# Side-chain swaps in a nanobody designed against an RHS repeat protein

The target is an RHS repeat protein from Pseudomonadota, possibly a single domain of it.

Target sequence: MDDKYSYDDYYLSYSGARLPLNMVNRLTAEDIHNRNTFFGVNRDEDGRIVLIHKRVYGAIELSHSYSYDAAGRLAGAEIIGADEDGRRLEFGSDGSIISDEEFEPDG

Starting nanobody, numbered sequentially along the chain: QVQLVESGGGLVQTGDSLRLSCAASGRTSSLILLGWFRQAPGKERELVAAINLLASDTYYADFAKGRFTISRDNAKNMLYLRMSSLKPEDTAVYYCAASDNANGDYEASDYNYWGQGTQVTVSS

The predicted pose of the binder on its target:
Amino acid sequence: MDDKYSYDDYYLSYSGARLPLNMVNRLTAEDIHNRNTFFGVNRDEDGRIVLIHKRVYGAIELSHSYSYDAAGRLAGAEIIGADEDGRRLEFGSDGSIISDEEFEPDG
Amino acid sequence: QVQLVESGGGLVQTGDSLRLSCAASGRTSSLILLGWFRQAPGKERELVAAINLLASDTYYADFAKGRFTISRDNAKNMLYLRMSSLKPEDTAVYYCAASDNANGDYEASDYNYWGQGTQVTVSS
Repeated sequence: MDDKYSYDDYYLSYSGARLPLNMVNRLTAEDIHNRNTFFGVNRDEDGRIVLIHKRVYGAIELSHSYSYDAAGRLAGAEIIGADEDGRRLEFGSDGSIISDEEFEPDG
Repeated sequence: QVQLVESGGGLVQTGDSLRLSCAASGRTSSLILLGWFRQAPGKERELVAAINLLASDTYYADFAKGRFTISRDNAKNMLYLRMSSLKPEDTAVYYCAASDNANGDYEASDYNYWGQGTQVTVSS
């Protein structure tokens, strides 16, 4: 495991296409010792997902960071792919994309 | 604001292969889901395959696994469906579809841009 990051939960996969990703097949910390690929998830104090990393041989191949409005609806996402390009999205209350900006991730 | 145009349909025989193409134009940079659906006469539209751009992943209906391949060429704004080992039950109108909505999933109602469809007919 990358010692730079600590995750609240671990998952084998996700289902569907909705954001935040619907994480499925929960793993324990012991389960990930023998796995090359897993998803690490962090949550806010209300239990909502704020970070998802897809870890592949220790590398982060996909990163989703989420933000929420006062009603608890998804308001924004920052998505970084394996090629390190970033997309910063803002969502309307109906889930439509109202802003989509490319950015260069730090580091 | 997105237009989708399918091509490549036609009459083929059982066991043949066929590649469908979908040209996308307009505000394509906001799309997050791309997919192929099909509709046989008297049946509901059903998903064949999809690309989830935000998860960098693909999804296939059970009947398509091992026979069909979805792909895209982002530089050309093209989406493809390569179909092999075609059977008479694959006869349908095939539709290219796209979504720019974070609540979308793999149901037809989750896609807000559609092409006109291209007919694929597989004779026995």

All structures and binding effects described here are computed predictions, not measurements.

## Trial 1: Ile32→Arg and Ala102→Leu

The binder's Ile32, in CDR1, rests against target Ile97. Its Ala102, in CDR3, contacts target Leu19 and Phe91 and forms backbone hydrogen bonds with Leu19 and Gly95. The modelled interaction gets much weaker, and the starting sequence remains the working design. Arg32 still reaches Ile97, but the pose shifts and Leu102 loses alanine's hydrogen bonds. Crowding at 102 or a charge beside hydrophobic Ile97 could be responsible.

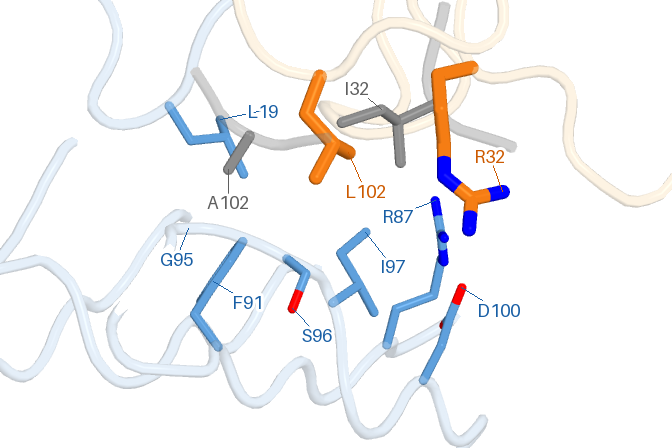
Ile32→Arg and Ala102→Leu near target Leu19, Phe91, Gly95 and Ile97, with old side chains gray, new ones orange and target residues blue. Throughout, dashed lines are the polar contacts of just the one model drawn; the discussion ignores those that don't recur across predictions.

## Trial 2: Ser30→Tyr and Asp105→Tyr

Ser30 in CDR1 only grazes target Arg87, Ile97 and Asp100. Asp105 in CDR3 lies against target Gly16 and Arg18, forming a salt bridge with Arg18 and a hydrogen bond to the Ala17 backbone. The pair is predicted to impair binding severely and is dropped. No reliable pose emerges, so neither tyrosine can be singled out.

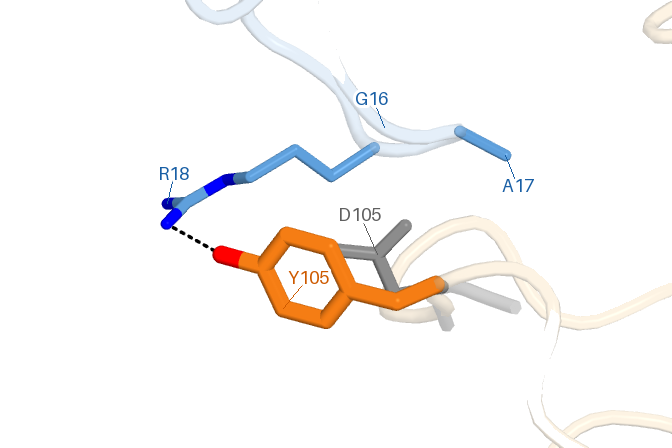
Asp105→Tyr beside target Gly16, Ala17 and Arg18.

## Trial 3: Tyr106→Trp

Tyr106 in CDR3 covers the target's loop residues Gly16 and Ala17. With tryptophan, the modelled interaction gets weaker, so tyrosine stays. The larger ring touches the same residues, leaving the decline unexplained.

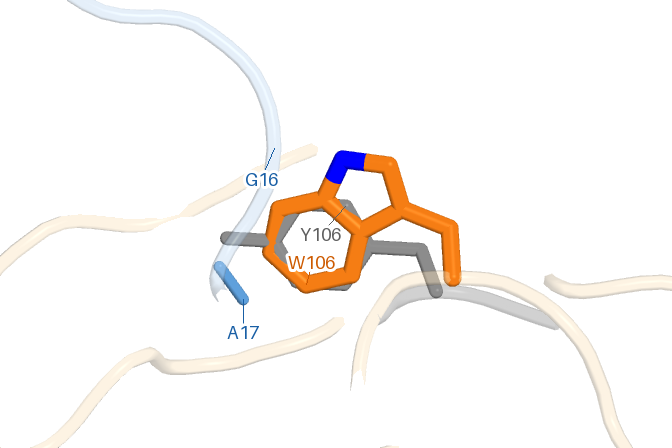
Tyr106→Trp beside target Gly16 and Ala17.

## Trial 4: Ala55→Lys

Ala55 in CDR2 sits against target Tyr14. Lysine is predicted to impair binding greatly and is not kept. The complex cannot be modelled with confidence; a long, charged side chain may not fit where a methyl group does.

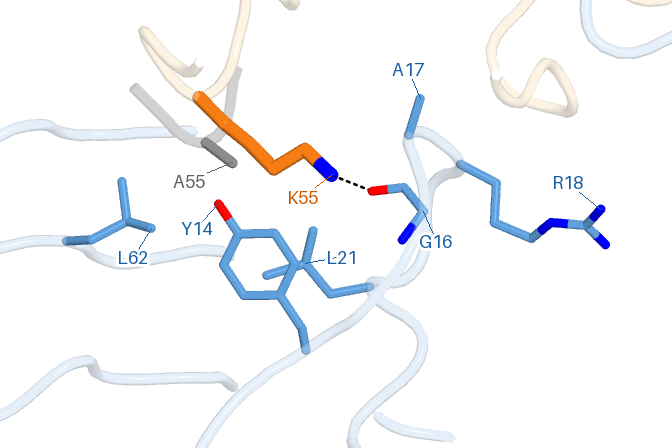
Ala55→Lys among target Tyr14, Leu21 and Leu62.

## Trial 5: Ala102→Tyr

This swap changes only Ala102, whose contacts include target Leu19 and Phe91. The modelled interaction weakens, and alanine is retained. Tyr102 touches those residues and Ile97 and hydrogen-bonds to the Gly95 backbone, but the backbone pairing with Leu19 is gone. Binder Ile32, Leu54 and Asn101 also lose contacts. As with leucine, bulk here probably disturbs CDR3's close approach.

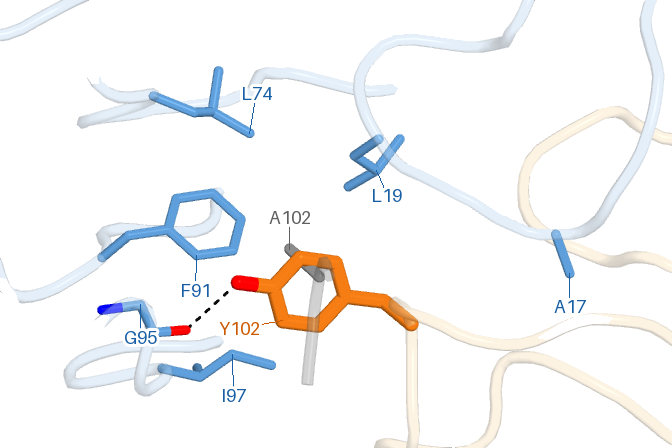
Ala102→Tyr among target Leu19, Phe91, Gly95 and Ile97.

## Trial 6: Asp105→Val

Valine replaces the aspartate that bonds with target Ala17 and Arg18. Predicted binding is about the same, and the working design stands. Val105 merely brushes Gly16 and Ala17. The pose shifts, with CDR2 gaining hydrogen bonds to target Tyr14 and Arg87 while losing contact with His64 and Ile79. The salt bridge thus appears dispensable, perhaps because the new pose compensates.

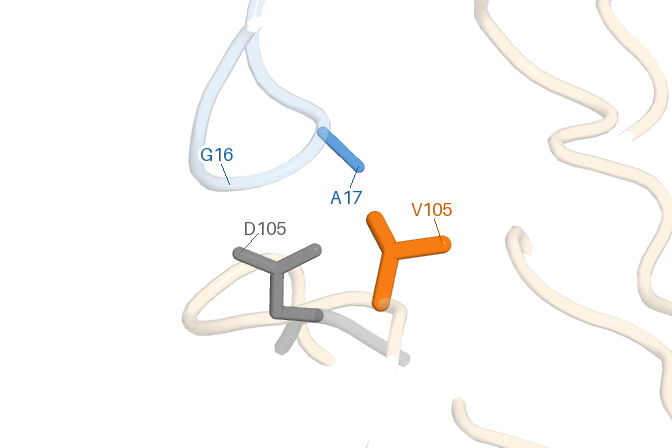
Asp105→Val near target Gly16 and Ala17, with the old binder superimposed on the new pose.

## Trial 7: Asn103→Glu

Asn103 in CDR3 hydrogen-bonds to the backbone of target Asp94 and, through its own backbone, to Arg18. Glutamate is predicted to impair binding and is set aside. It makes only glancing contact, and the neighbouring Asn101 and Ala102 lose hydrogen bonds to target Asp94 and Gly95. Glutamate lacks asparagine's side-chain donor and brings negative charge near Asp94, either of which could loosen this network.

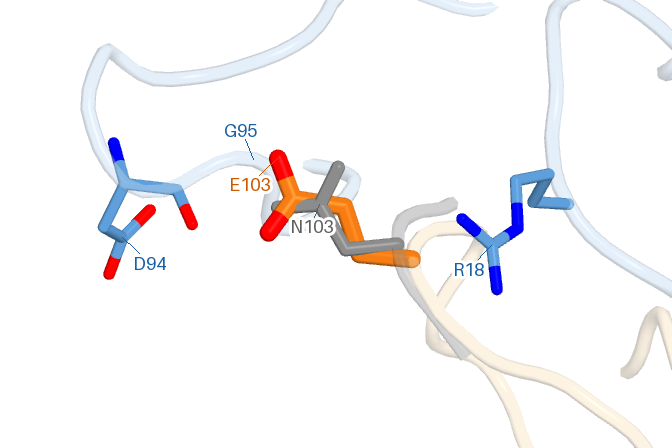
Asn103→Glu near target Arg18, Asp94 and Gly95.

## Trial 8: Leu33→Ile

Leu33 in CDR1 leans on target Ala17. Isoleucine leaves the modelled interaction essentially unchanged and is not adopted. It makes the same contact, suggesting that either hydrophobic shape serves.

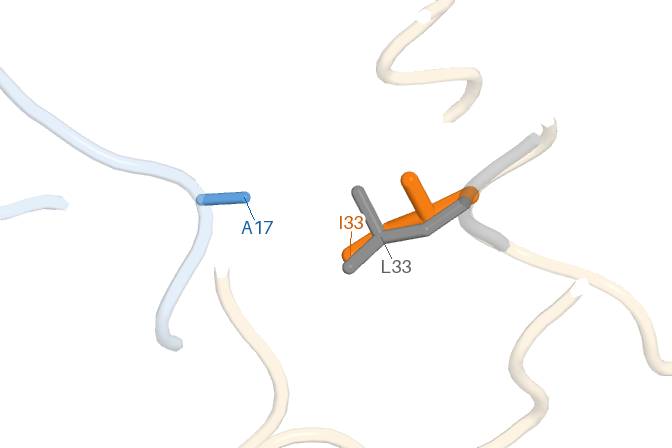
Leu33→Ile beside target Ala17.

## Trial 9: Ser29→Leu

Ser29 in CDR1 hydrogen-bonds through its backbone to Arg87, on a target strand. With leucine, the modelled interaction gets stronger, and Leu29 enters the working design. The same backbone bond persists and no new contact appears, so the source of the gain is unclear.

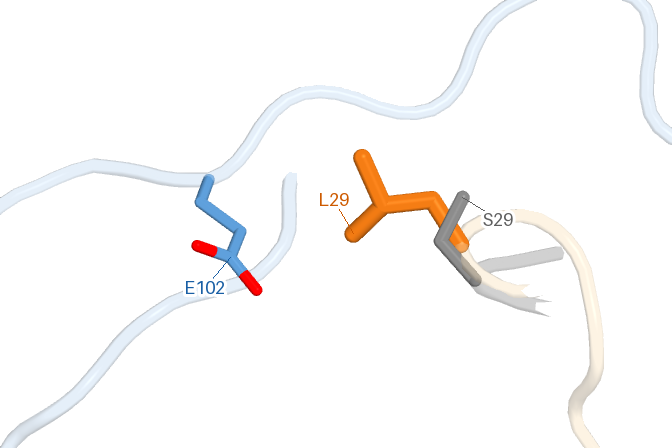
Ser29→Leu near target Glu102.

## Trial 10: Leu31→Phe

Leu31 in CDR1 makes only slight contact with target Arg87. Phenylalanine is predicted to improve binding and is carried forward alongside Leu29. The backbone at 31 now hydrogen-bonds to Arg87, so the ring may help indirectly by positioning the loop.

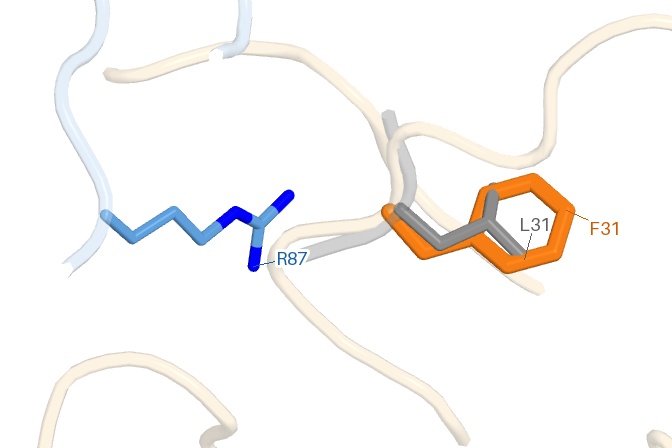
Leu31→Phe beside target Arg87.

## Trial 11: Ala55→Val

Valine adds a branched side chain where Ala55 meets target Tyr14. The modelled interaction becomes much weaker, so alanine stays. Val55 also reaches target Leu21 and Leu62, and new hydrogen bonds form elsewhere, but binder Leu54 comes away from Ile79, Arg87 and Leu89. Together with the lysine result, this suggests that extra bulk at 55 unseats CDR2.

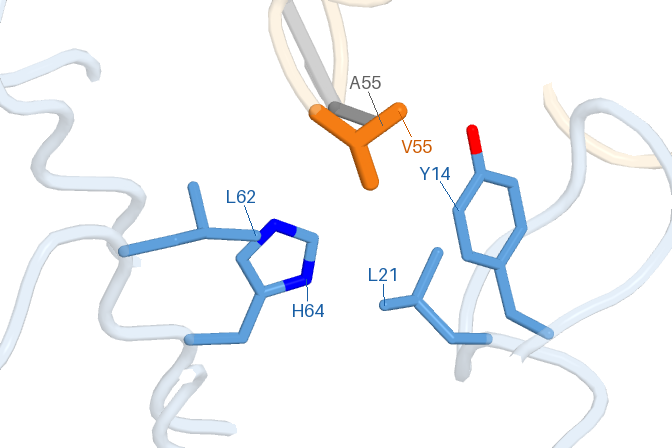
Ala55→Val among target Tyr14, Leu21, Leu62 and His64.

## Trial 12: Ile32→Leu and Leu54→Ala

Ile32 touches target Ile97. Leu54 in CDR2 lies against target Leu19, Ile79, Arg87 and Leu89, with a backbone hydrogen bond to His64. Together the swaps are predicted to improve binding, and both join the working design. Leu32 now spans Leu19 and Ile97, while Ala54 retains only Leu19 and the His64 bond. Binder Ala102 gives up some packing against Leu19 and Gly95. The hydrophobic groups may fit better around Leu19 this way, but neither swap can be credited alone.

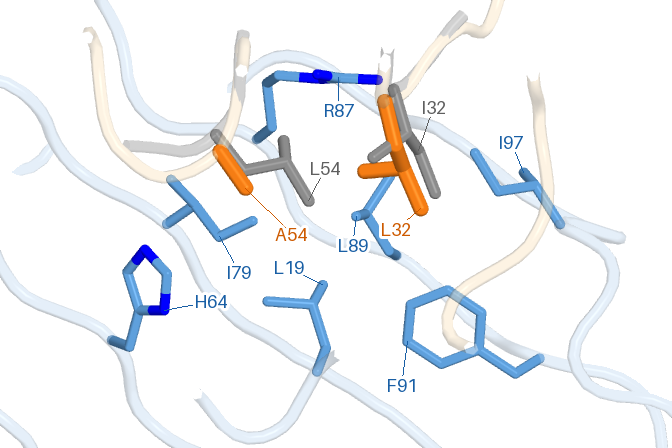
Ile32→Leu and Leu54→Ala among target Leu19, His64, Ile79, Leu89 and Ile97.

## Trial 13: Leu53→Phe and Tyr106→Lys

Leu53 in CDR2 skims target Arg87, and Tyr106 covers Gly16 and Ala17. A far weaker modelled interaction follows, and neither swap is kept. Phe53 settles against Arg87, but Lys106 finds no lasting partner and binder Asp105 loses its salt bridge to Arg18. Removing the ring from that target loop is a plausible cause, although Phe53 may contribute.

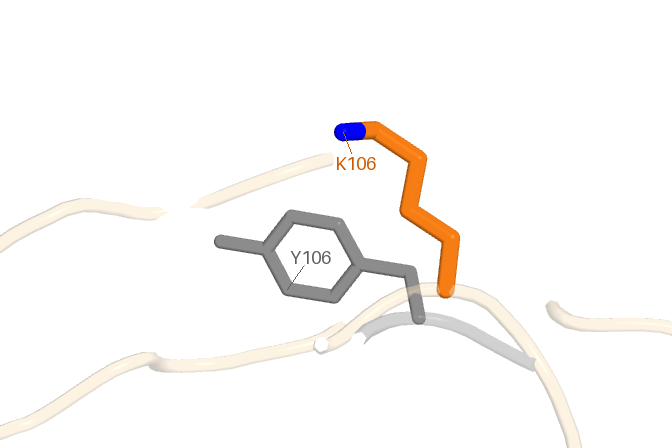
Tyr106→Lys, with the old binder superimposed on the new pose and no target residue close enough to draw.

## Trial 14: Asn101→Leu and Asp105→Ile

Asn101 in CDR3 touches target Gly95 and hydrogen-bonds to the Asp94 backbone, while Asp105 engages Gly16, Ala17 and Arg18. The swaps are predicted to impair binding sharply and are discarded. Leu101 has no stable contact and Ile105 scarcely reaches Ala17. Binder Asp100, Ala102 and Asn103 lose hydrogen bonds to target Ile97, Gly95 and Asp94, respectively. Since valine is tolerated at 105, suspicion falls on losing the Asn101 amide, though that swap is not isolated.

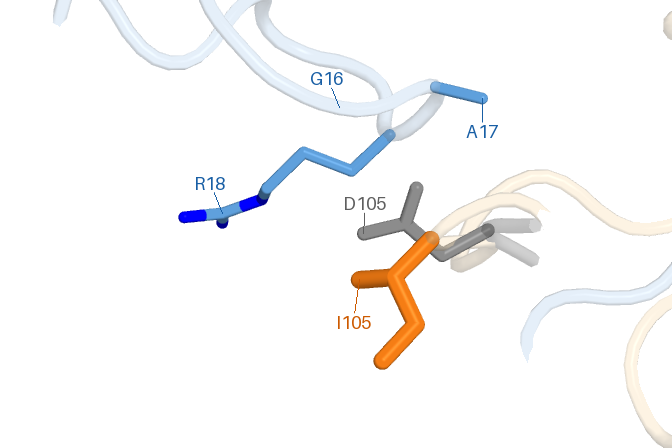
Asp105→Ile near target Gly16, Ala17 and Arg18.

## Trial 15: Gly104→Leu

Gly104 in CDR3 pairs its backbone with that of target Arg18. Leucine weakens the modelled interaction, so glycine remains. The backbone bond survives, but the adjacent Asp105 loses its salt bridge. Given the valine result at 105, that loss may be only a symptom of a loop that prefers glycine's flexibility.

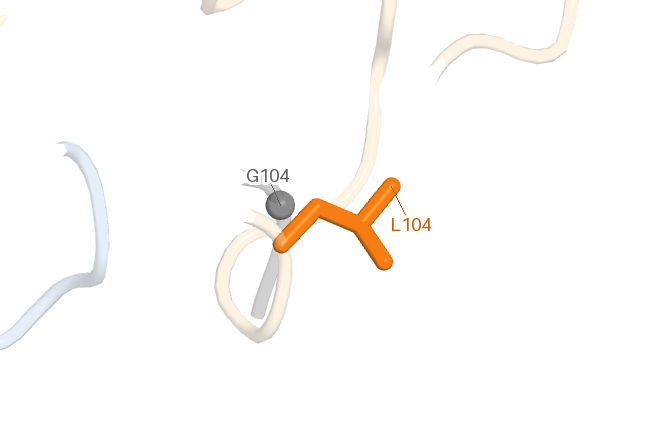
Gly104→Leu, with no target residue close enough to draw.

## Trial 16: Leu33→Lys and Asp100→Ser

Leu33 contacts target Ala17, and the binder's Asp100, in CDR3, pairs backbones with target Ile97. Predicted binding falls steeply, and the working design is unchanged. No dependable pose is obtained. Lysine may suit a hydrophobic contact poorly, or aspartate may help shape CDR3; the trial cannot separate these possibilities.

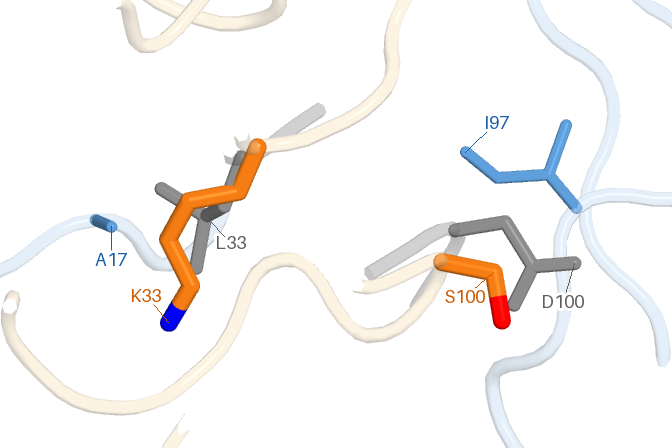
Leu33→Lys and Asp100→Ser near target Ala17 and Ile97.

## Trial 17: Ala55→Asn and Asp100→Met

These swaps replace Ala55, beside target Tyr14, and binder Asp100, backbone-bonded to target Ile97. The modelled interaction gets much weaker, and both are dropped. The binder's placement is again uncertain. The decline fits the other enlargements at 55, but methionine may also play a part.

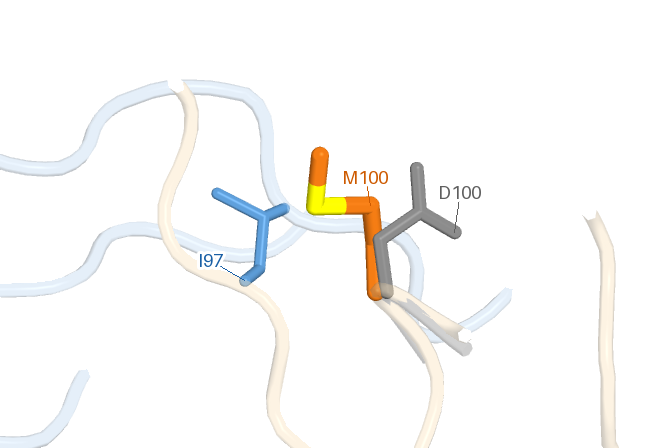
Asp100→Met near target Ile97, with the variant superimposed on the earlier design's pose.

## The resulting design

The best design comes from trial 12 and carries Ser29→Leu, Leu31→Phe, Ile32→Leu and Leu54→Ala. Its interface is modelled with confidence, and its predicted binding is much stronger than that of the starting nanobody.

Final sequence: QVQLVESGGGLVQTGDSLRLSCAASGRTLSFLLLGWFRQAPGKERELVAAINLAASDTYYADFAKGRFTISRDNAKNMLYLRMSSLKPEDTAVYYCAASDNANGDYEASDYNYWGQGTQVTVSS

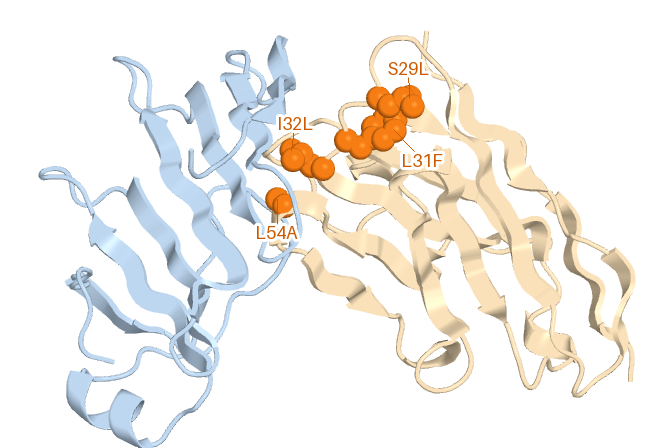
The final complex, with the target pale blue, the binder pale orange and side chains that differ from the start as orange spheres.

## What the predictions favor against this target

The predictions favor a CDR3 that hydrogen-bonds closely to the target's loops, at Ala17 to Leu19 and at Asp94, Gly95 and Ile97. This calls for small residues at binder positions 102 and 104, asparagine at 103 and probably 101, and tyrosine at 106. Binder Asp100 is prudent to keep, although it is only replaced in paired swaps. Asp105 forms a salt bridge with target Arg18, but valine does about as well in a shifted pose.

In CDR1, the predictions favor Leu29 and Phe31, the latter bonding through its backbone to target Arg87, and accept leucine or isoleucine at 33 against Ala17. Binder Ser30 hydrogen-bonds to target Asp100 in the final model. Leu32 and Ala54 are favored as a pair around target Leu19. In CDR2, Ala55 and the hydrogen-bonding Asp57 meet target Tyr14.

The swaps to avoid are added bulk at 55, 102 or 104, glutamate at 103 and tryptophan at 106. Positive charge at 32, 33 or 106 is also suspect, on the evidence of paired swaps alone. Extra contacts from a larger side chain do not ensure better predicted binding, particularly when its neighbours lose theirs.